# Binder edits against an effector binding domain protein from Microbacteriaceae

The target is a bacterial transcription activator effector binding domain-containing protein from Microbacteriaceae.

Target sequence: MLRALAVPVNVSERTMPAQPFLGQAIIVSVDDVDAVSNEDANQVFSALFAQLHGSGLGPSGQFWTALRAGDRGTVELVCCWPTFSSVPESACGPESFSGMLPSRTELVATWRPVEGEELPDGSLHPAIVGLFDSIADRDLSLGDVEVRQTVLGQSEDDYTVEVSITVSR

Starting design, a minibinder and the first baseline: KITRKELIKIAIILFFKLKEKYSDAEGDSEEYKKAAKEIIEFLEDLYDEAEDEEDKELIEAFILFVALSFYII

Predicted complex (target, then binder):
Amino acid sequence: MLRALAVPVNVSERTMPAQPFLGQAIIVSVDDVDAVSNEDANQVFSALFAQLHGSGLGPSGQFWTALRAGDRGTVELVCCWPTFSSVPESACGPESFSGMLPSRTELVATWRPVEGEELPDGSLHPAIVGLFDSIADRDLSLGDVEVRQTVLGQSEDDYTVEVSITVSR
Amino acid sequence: KITRKELIKIAIILFFKLKEKYSDAEGDSEEYKKAAKEIIEFLEDLYDEAEDEEDKELIEAFILFVALSFYII
């Protein structure tokens, strides 16, 4: 059944330390996914970066996006920059917020795009399948559900995508 | 009642089937968006029907994974 996957996916458990961040949420309706574009997200990341650079709080590493459930038919897309320490409220702008990922266990699926193999329209579906098979097989609990995506690497030709979710036993 | 593993497998199969259909059609991005919306609506109905909080959490995570296909960094 899952042998239809075109791209190999590596799934593992990892323990992560607490991670403060500066974030900004965008509400997305599934009826109008084009209302929020990659350029809109890039502008949010740029604005957050400028806030951190002026404050001296970061970034302390690679940015990520997080998806959370909203009201029926909506999701939150949260753009996040990691920081060295908690962002004080006074350093936040009117639309940004200080957040904290607690010390946690994650499942992480790692996917590296392979030239010449096509996935439907840039989807990360092999990572998705790998994560859900692992959750079921390992009998893990999720709790406060949030799906995170990080792109690692510095070039268009050599990058890795991590998709992660917090789990517990 | 559907078991937790069966629920996950059904949702994964539906997700890949719809994305394959879109890819085979050389698709119109609107057909993909419609298929993804239909999957999310189906999953939201399953969420409402689920009795177990752990099942609800899995369904919610699956909804977010479908939504992720629109917001790849």

Structures and binding outcomes on this page are all computed, not measured, and only experiments could confirm them.

**Round 1.** The edits are glutamine in place of Lys19, serine in place of Glu44 and glutamine in place of Leu58. Predicted affinity for the target is much lower than the baseline's, so the baseline stays. In the baseline, Lys19 (first helix) lies against target Ser123. Glu44 (second helix) forms a salt bridge with target Arg72 and a hydrogen bond to the backbone of target Gly73. Leu58 (third helix) makes slight contact with target Phe132, Ile135 and Leu142. The variant's placement is too uncertain to read new contacts. Losing the negative charge opposite Arg72 probably hurts, but the three edits are not separated.

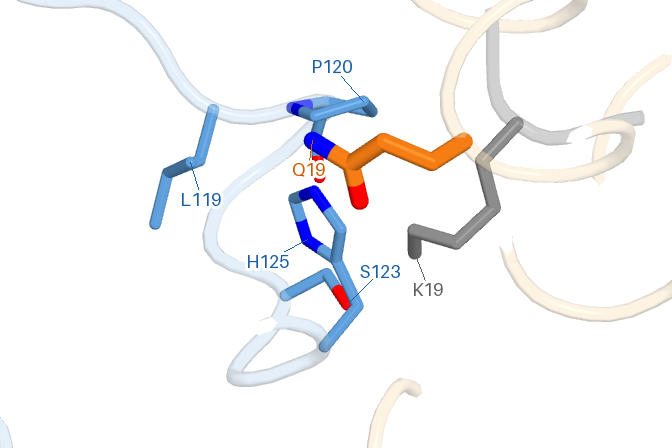
Glutamine in place of Lys19, near target Leu119, Pro120, Ser123 and His125, with the variant laid onto the earlier design's pose; the old side chain is gray, the new one orange and the target's residues blue. Here and below, any dashes link polar atoms that lie close in one sampled model; a bond that most other predictions lack is treated as absent in the text.

**Round 2.** It is serine in place of Ile13, lysine in place of Glu57 and proline in place of Ala67 whose consequences are modelled here: binding holds at about the same level, and the baseline is kept. Residue 13, in the first helix, has no steady target contact before or after. In the third helix, Glu57 touches target Leu142, Gly143 and Val145 and hydrogen-bonds to the backbone of Gly143. Lys57 keeps the contacts with Leu142 and Val145 and hydrogen-bonds to the backbones of Leu142 and Gly143. Both Ala67 and Pro67 rest on target Val75. The largely preserved contacts are consistent with the even result.

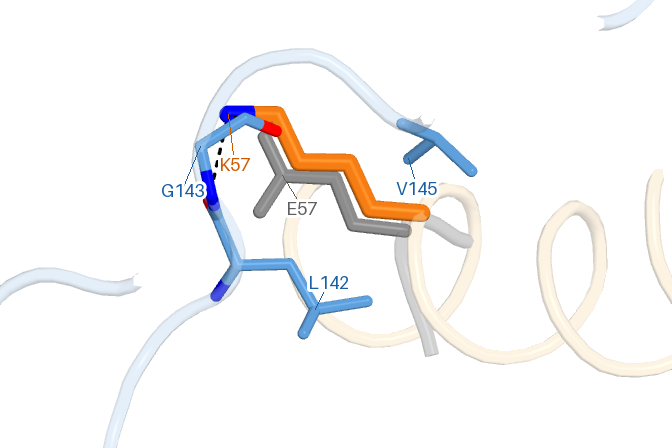
Lysine in place of Glu57, beside target Leu142, Gly143 and Val145.

**Round 3.** Swapped into the baseline, tyrosine in place of Asp45 and phenylalanine in place of Leu58 are predicted to impair binding to the target. The baseline does not change. Asp45, in the second helix, has a salt bridge with target Arg72; Leu58, in the third, only grazes target Phe132, Ile135 and Leu142. The variant's pose is again unreliable, so its contacts stay unknown. Tyrosine cannot replace the negative charge of Asp45, a likely cost, though the larger ring at 58 may also contribute.

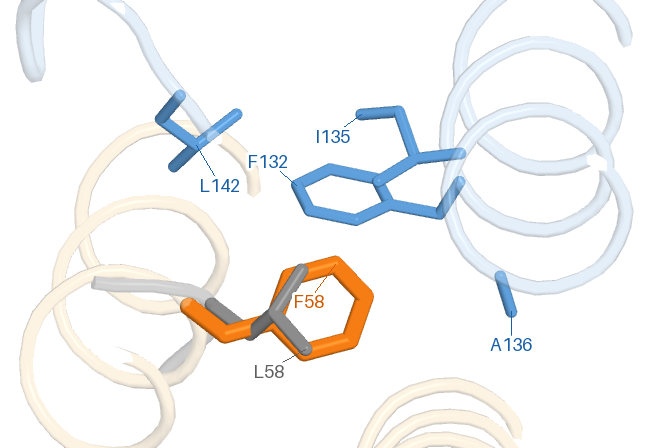
Phenylalanine in place of Leu58, near target Phe132, Ile135, Ala136 and Leu142.

**Round 4.** With methionine in place of Ile12, serine in place of Lys19 and phenylalanine in place of Ile72, the modelled interaction is reinforced, and this variant becomes the new baseline. In the first helix, residue 12 shifts its contact from target Val129 to Phe132, and residue 19 shifts from Ser123 to Leu124. The largest change is in the C-terminal loop. Ile72 has only slight contact with target Asn38 and Gln149, whereas Phe72 reaches Trp111, His125, Gln149, Val161 and Val163. The bulkier aromatic side chain probably helps by covering more nonpolar surface, but no variant tests it alone.

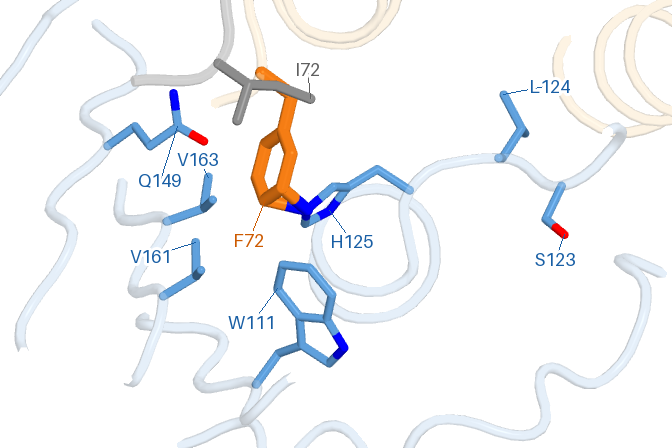
Phenylalanine in place of Ile72, with target Trp111, Ser123, Leu124, His125, Gln149, Val161 and Val163.

**Round 5.** After glutamate replaces Arg4 and phenylalanine replaces Tyr71, the expected affinity for the target is lower, and the baseline stands. Arg4, in the first helix, pairs with target Asp139 and hydrogen-bonds to the backbone of Leu140; Glu4 has no steady contact. In the C-terminal loop, Tyr71 touches target Val28 and Val36, and its side chain hydrogen-bonds to the backbone of Val33. Phe71 still meets Val28, Val33 and Val75 but loses that hydrogen bond. Reversed charge at 4 and the missing hydroxyl at 71 are both plausible causes.

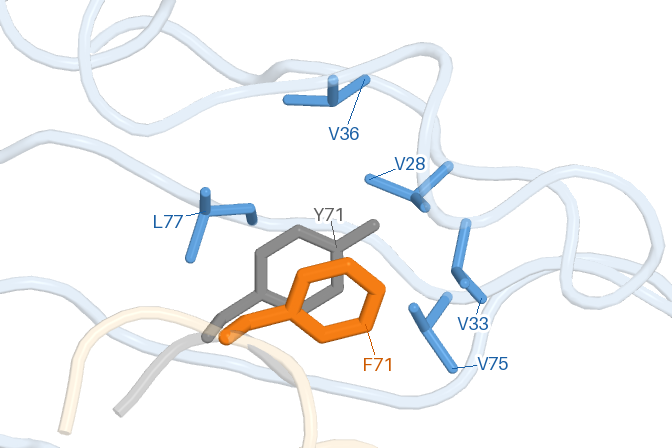
Phenylalanine in place of Tyr71, with target Val28, Val33, Val36, Val75 and Leu77.

**Round 6.** Computed for glutamine in place of Ser19 and leucine in place of Phe70: about the same binding to the target. The baseline remains. Residue 19, in the first helix, rests on target Leu124 with either side chain. Residue 70, near the end of the third helix, stays against target Val33 whether it is phenylalanine or leucine. Elsewhere, Tyr71 loses its hydrogen bond to the backbone of Val33, while Tyr22 gains one to the backbone of Asp121. The retained contacts at both edited positions suggest why little changes overall.

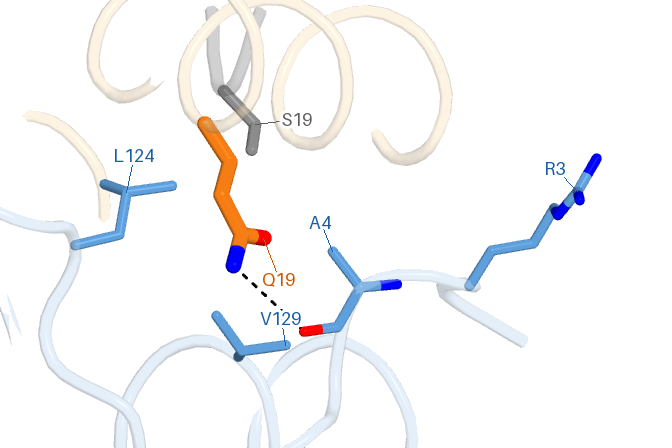
Glutamine in place of Ser19, with target Arg3, Ala4, Leu124 and Val129.

**Round 7.** The edits are tyrosine in place of Phe15 and tyrosine in place of Ala67. Predicted target affinity is higher than the baseline's, and the variant is carried forward as the new baseline. In the first helix, Tyr15 keeps the contacts Phe15 has with target Leu124, Ile128 and Phe132. In the third helix, Ala67 touches only target Val75, while Tyr67 also reaches Val28, Val30 and Val33 and hydrogen-bonds to the backbone of Val30. A large side chain that combines an aromatic ring with a polar group seems to suit this valine-rich patch, although the two edits are tested together.

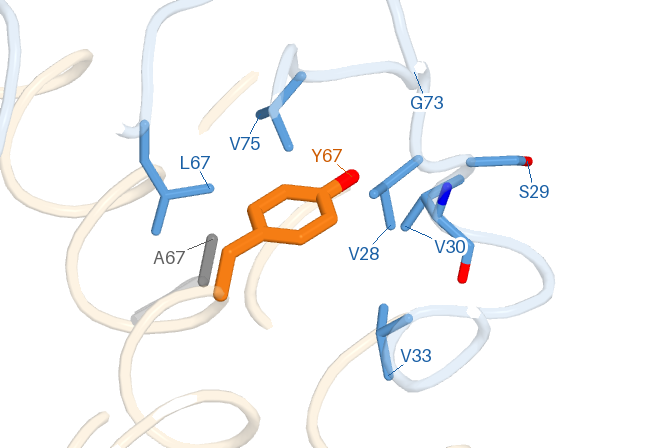
Tyrosine in place of Ala67, with target Val28, Ser29, Val30, Val33, Leu67, Gly73 and Val75.

**Round 8.** It is leucine in place of Ile40 and aspartate in place of Glu54 whose consequences are predicted here: binding holds at about the same level, so the baseline is unchanged. In the second helix, Ile40 and Leu40 both sit against target Val30, as two nonpolar side chains of equal size might. At the start of the third helix, Glu54 hydrogen-bonds to target Ser141; the shorter Asp54 leaves only slight contact. Nearby, Glu57 gains a hydrogen bond to the backbone of target Gly143, which may offset that loss.

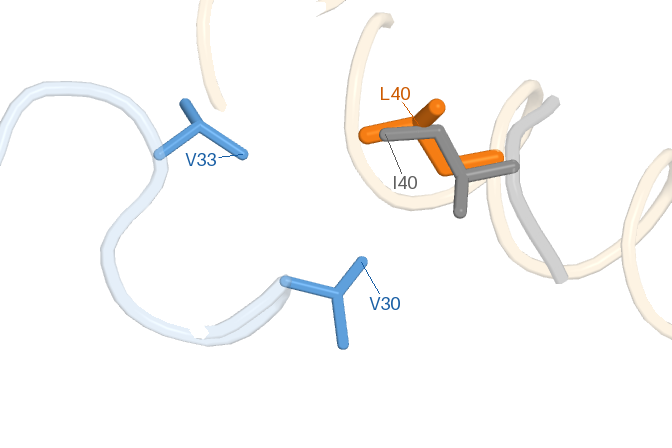
Leucine in place of Ile40, with target Val30 and Val33.

**Round 9.** Swapped into the baseline, lysine in place of Ser19 and leucine in place of Tyr67 are predicted to impair binding severely. The baseline is retained. Ser19 rests on target Leu124. Tyr67 lies against target Val28, Val30, Val33 and Val75 and hydrogen-bonds to the backbone of Val30. The variant has no dependable pose, so the contacts of its new side chains cannot be judged. Leucine is nonpolar but lacks tyrosine's hydroxyl, so losing the hydrogen bond is a likely part of the cost; the share due to Lys19 is unknown.

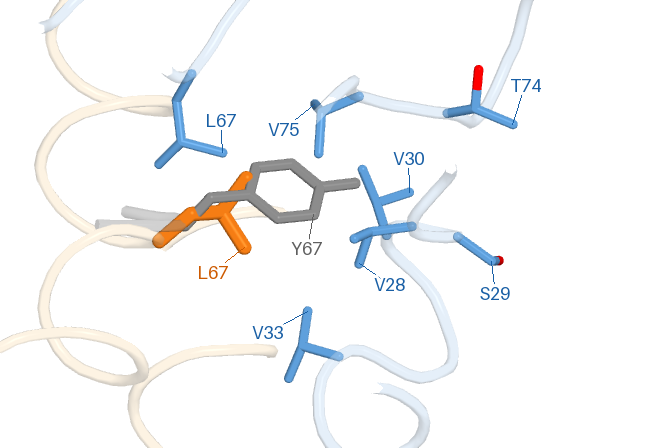
Leucine in place of Tyr67, with target Val28, Ser29, Val30, Val33, Leu67, Thr74 and Val75.

**Round 10.** With tryptophan in place of Glu44, leucine in place of Glu54 and tyrosine in place of Phe70, the modelled interaction is undermined, and the baseline holds its place. Glu44 has a salt bridge with target Arg72 and a hydrogen bond to the backbone of Gly73. Trp44 touches Ala69 and Arg72 but keeps neither polar link. Leu54 loses the hydrogen bond to target Ser141, and Tyr70 keeps Val33 but not Asp34. The lost charge pairing at Arg72 is a likely contributor, with the other two edits unresolved.

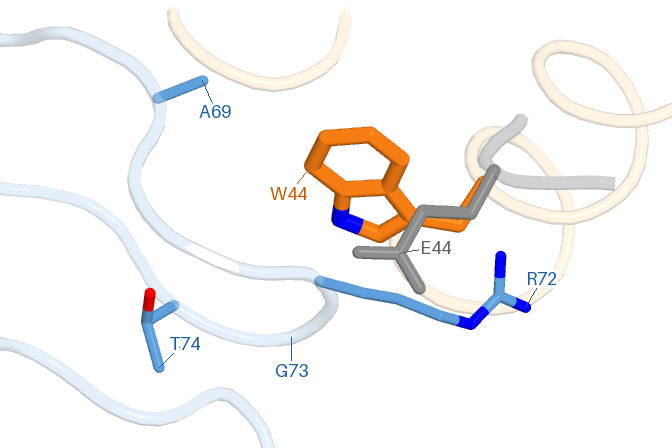
Tryptophan in place of Glu44, with target Ala69, Arg72, Gly73 and Thr74.

**Round 11.** After lysine replaces Met12 and asparagine replaces Ser23, the predicted affinity for the target is higher, and this variant becomes the new baseline. Both positions are in the first helix. Met12 touches target Val129 and Phe132; Lys12 keeps Phe132 and adds a salt bridge with Asp133. Ser23 lies against target Asp121, while Asn23 has only slight contact with Gly122. The new pairing of opposite charges at Asp133 probably helps, but the effect of Asn23 is not isolated.

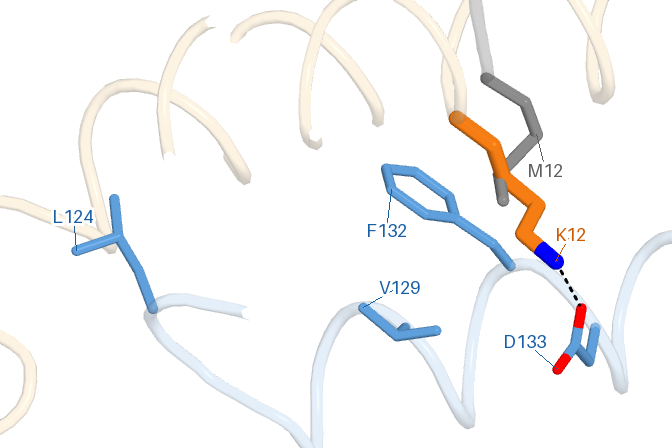
Lysine in place of Met12, with target Leu124, Val129, Phe132 and Asp133.

**Round 12.** Computed for glutamate in place of Ile8 and asparagine in place of Asp48: much weaker binding to the target. The baseline stays. In the first helix, Ile8 sits on target Ala136, whereas Glu8 has only slight contact with Phe132 and Ala136. In the second helix, Asp48 forms a salt bridge with target Arg72, and Asn48 has no steady contact. Lys12 and Tyr15 also lose contact with Phe132. A charge placed against a nonpolar surface and a charge removed opposite Arg72 are both plausible causes.

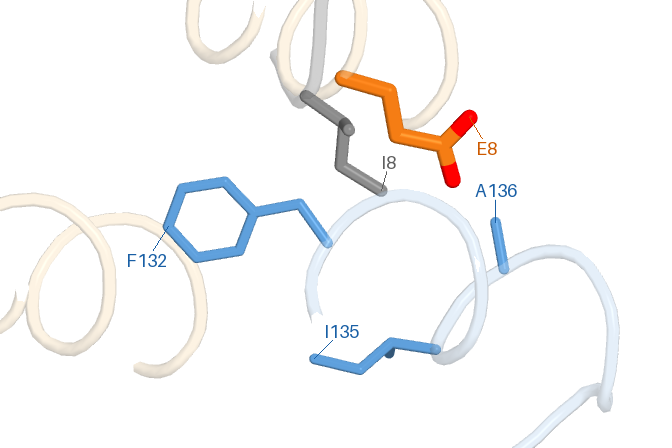
Glutamate in place of Ile8, with target Phe132, Ile135 and Ala136.

**Round 13.** The edits are tryptophan in place of Leu58 and valine in place of Phe65, both in the third helix. Predicted target affinity is lower than the baseline's, which is kept. Trp58 makes fuller contact with target Phe132, Ile135 and Leu142 than Leu58 does. Phe65 touches target Ile128, Leu131, Phe132 and Val147; Val65 retains only Ile128 and Phe132. The smaller side chain at 65 probably leaves nonpolar surface uncovered, and the gain at 58 does not make up the difference.

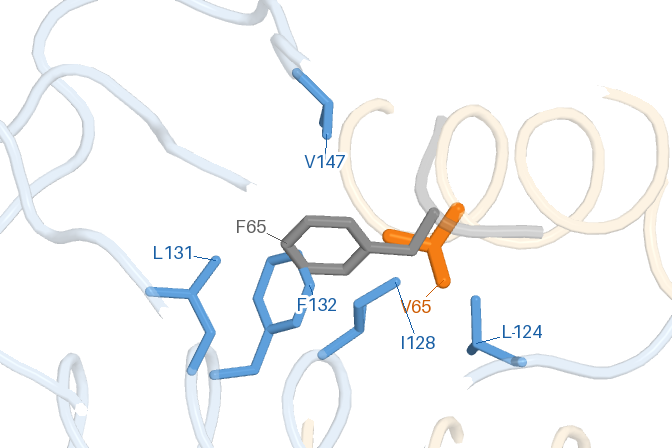
Valine in place of Phe65, with target Leu124, Ile128, Leu131, Phe132 and Val147.

**Round 14.** It is lysine in place of Arg4 and lysine in place of Ala36 whose consequences are modelled here: binding worsens, and the baseline remains. Lys4 preserves the hydrogen bond to the backbone of target Leu140 and adds a salt bridge with Asp139. In the second helix, Ala36 has no steady target contact, while Lys36 reaches Val33. Lys33, however, loses its own contact with Val33, and Phe70 loses Asp34. The contacts at the edited positions look no poorer than before, so they do not explain the result.

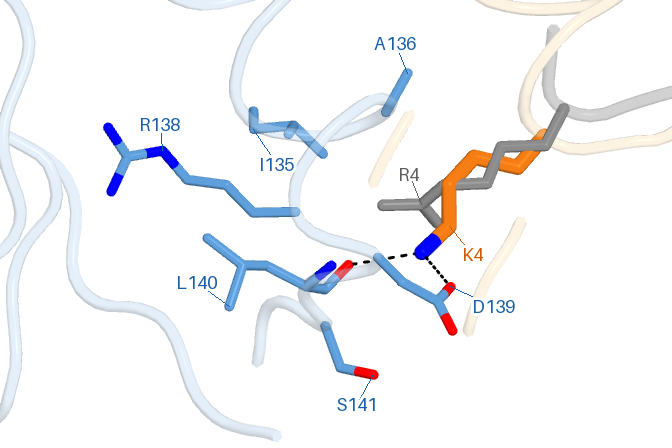
Lysine in place of Arg4, with target Ile135, Ala136, Arg138, Asp139, Leu140 and Ser141.

**Round 15.** Swapped into the baseline, aspartate in place of Ile40, glutamine in place of Glu44 and tyrosine in place of Phe72 are predicted to impair binding severely. The baseline is not replaced. Ile40 sits on target Val30, which Asp40 only grazes. Gln44 loses both the salt bridge with target Arg72 and the hydrogen bond to the backbone of Gly73. Phe72 lies against target His125, whereas Tyr72 moves to Thr65. The changes of charge at 40 and 44 probably both cost affinity, but their shares and that of Tyr72 are unknown.

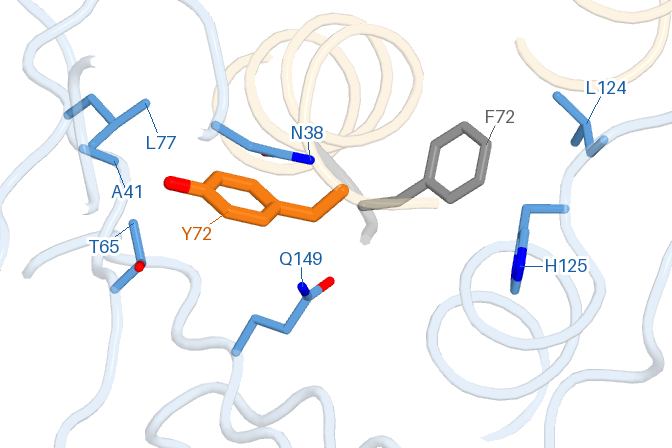
Tyrosine in place of Phe72, with target Asn38, Ala41, Thr65, Leu77, Leu124, His125 and Gln149.

**Round 16.** With tyrosine in place of Arg4 and phenylalanine in place of Tyr22, the modelled interaction is undermined, and the baseline stays. Arg4 hydrogen-bonds to the backbone of target Leu140; Tyr4 has only slight contact with Ile135 and Leu140. Also in the first helix, residue 22 shifts from target Leu124 to Asp121 and Gly122. Tyr15 loses its hydrogen bond to the backbone of His125. Loss of the Arg4 hydrogen bond is a plausible cause, though not separable from the edit at 22.

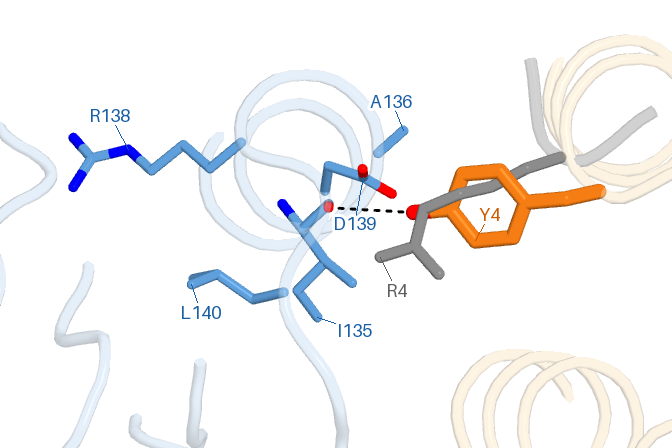
Tyrosine in place of Arg4, with target Ile135, Ala136, Arg138, Asp139 and Leu140.

The best design overall is the baseline set in Round 11, predicted to bind far better than the starting design. It carries Lys12, Tyr15, Ser19, Asn23, Tyr67 and Phe72.

Final design: KITRKELIKIAKILYFKLSEKYNDAEGDSEEYKKAAKEIIEFLEDLYDEAEDEEDKELIEAFILFVYLSFYFI

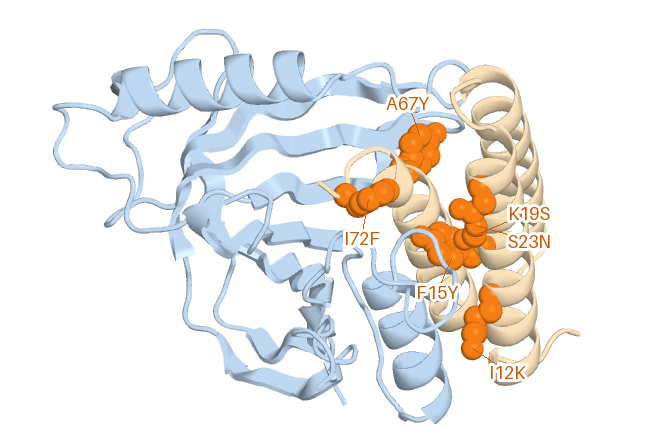
The whole final complex, with the target pale blue, the binder pale orange and the side chains that differ from the start shown as orange spheres.

## What this target wants from a binder

The predictions favor a nonpolar core flanked by matched charges. In the third helix, Phe65 covers target Ile128, Leu131, Phe132 and Val147, and a large side chain looks preferable there. Position 67 favors tyrosine over leucine against the target's valines, though both were tested alongside other edits. Position 40 accepts isoleucine or leucine on Val30, and Ile8 suits Ala136; acidic replacements at either appear only in much weaker variants.

Around target Arg72, the binder is best kept acidic at 44, 45 and 48, since every variant that removes one of these charges is predicted to be weaker. Lys12 suits target Asp133. Arg4 is best left alone: glutamate, lysine and tyrosine all occur in weaker variants, and the lysine case remains unexplained. In the C-terminal loop, Tyr71 and Phe72 are the favored pair. Leu58 is also safest unchanged, as polar and larger aromatic replacements all accompany losses. Positions 57 and 70 seem more forgiving: Lys57 and Leu70 appear in variants that hold steady. Most edits were tested in company, so these preferences are leads to test one at a time.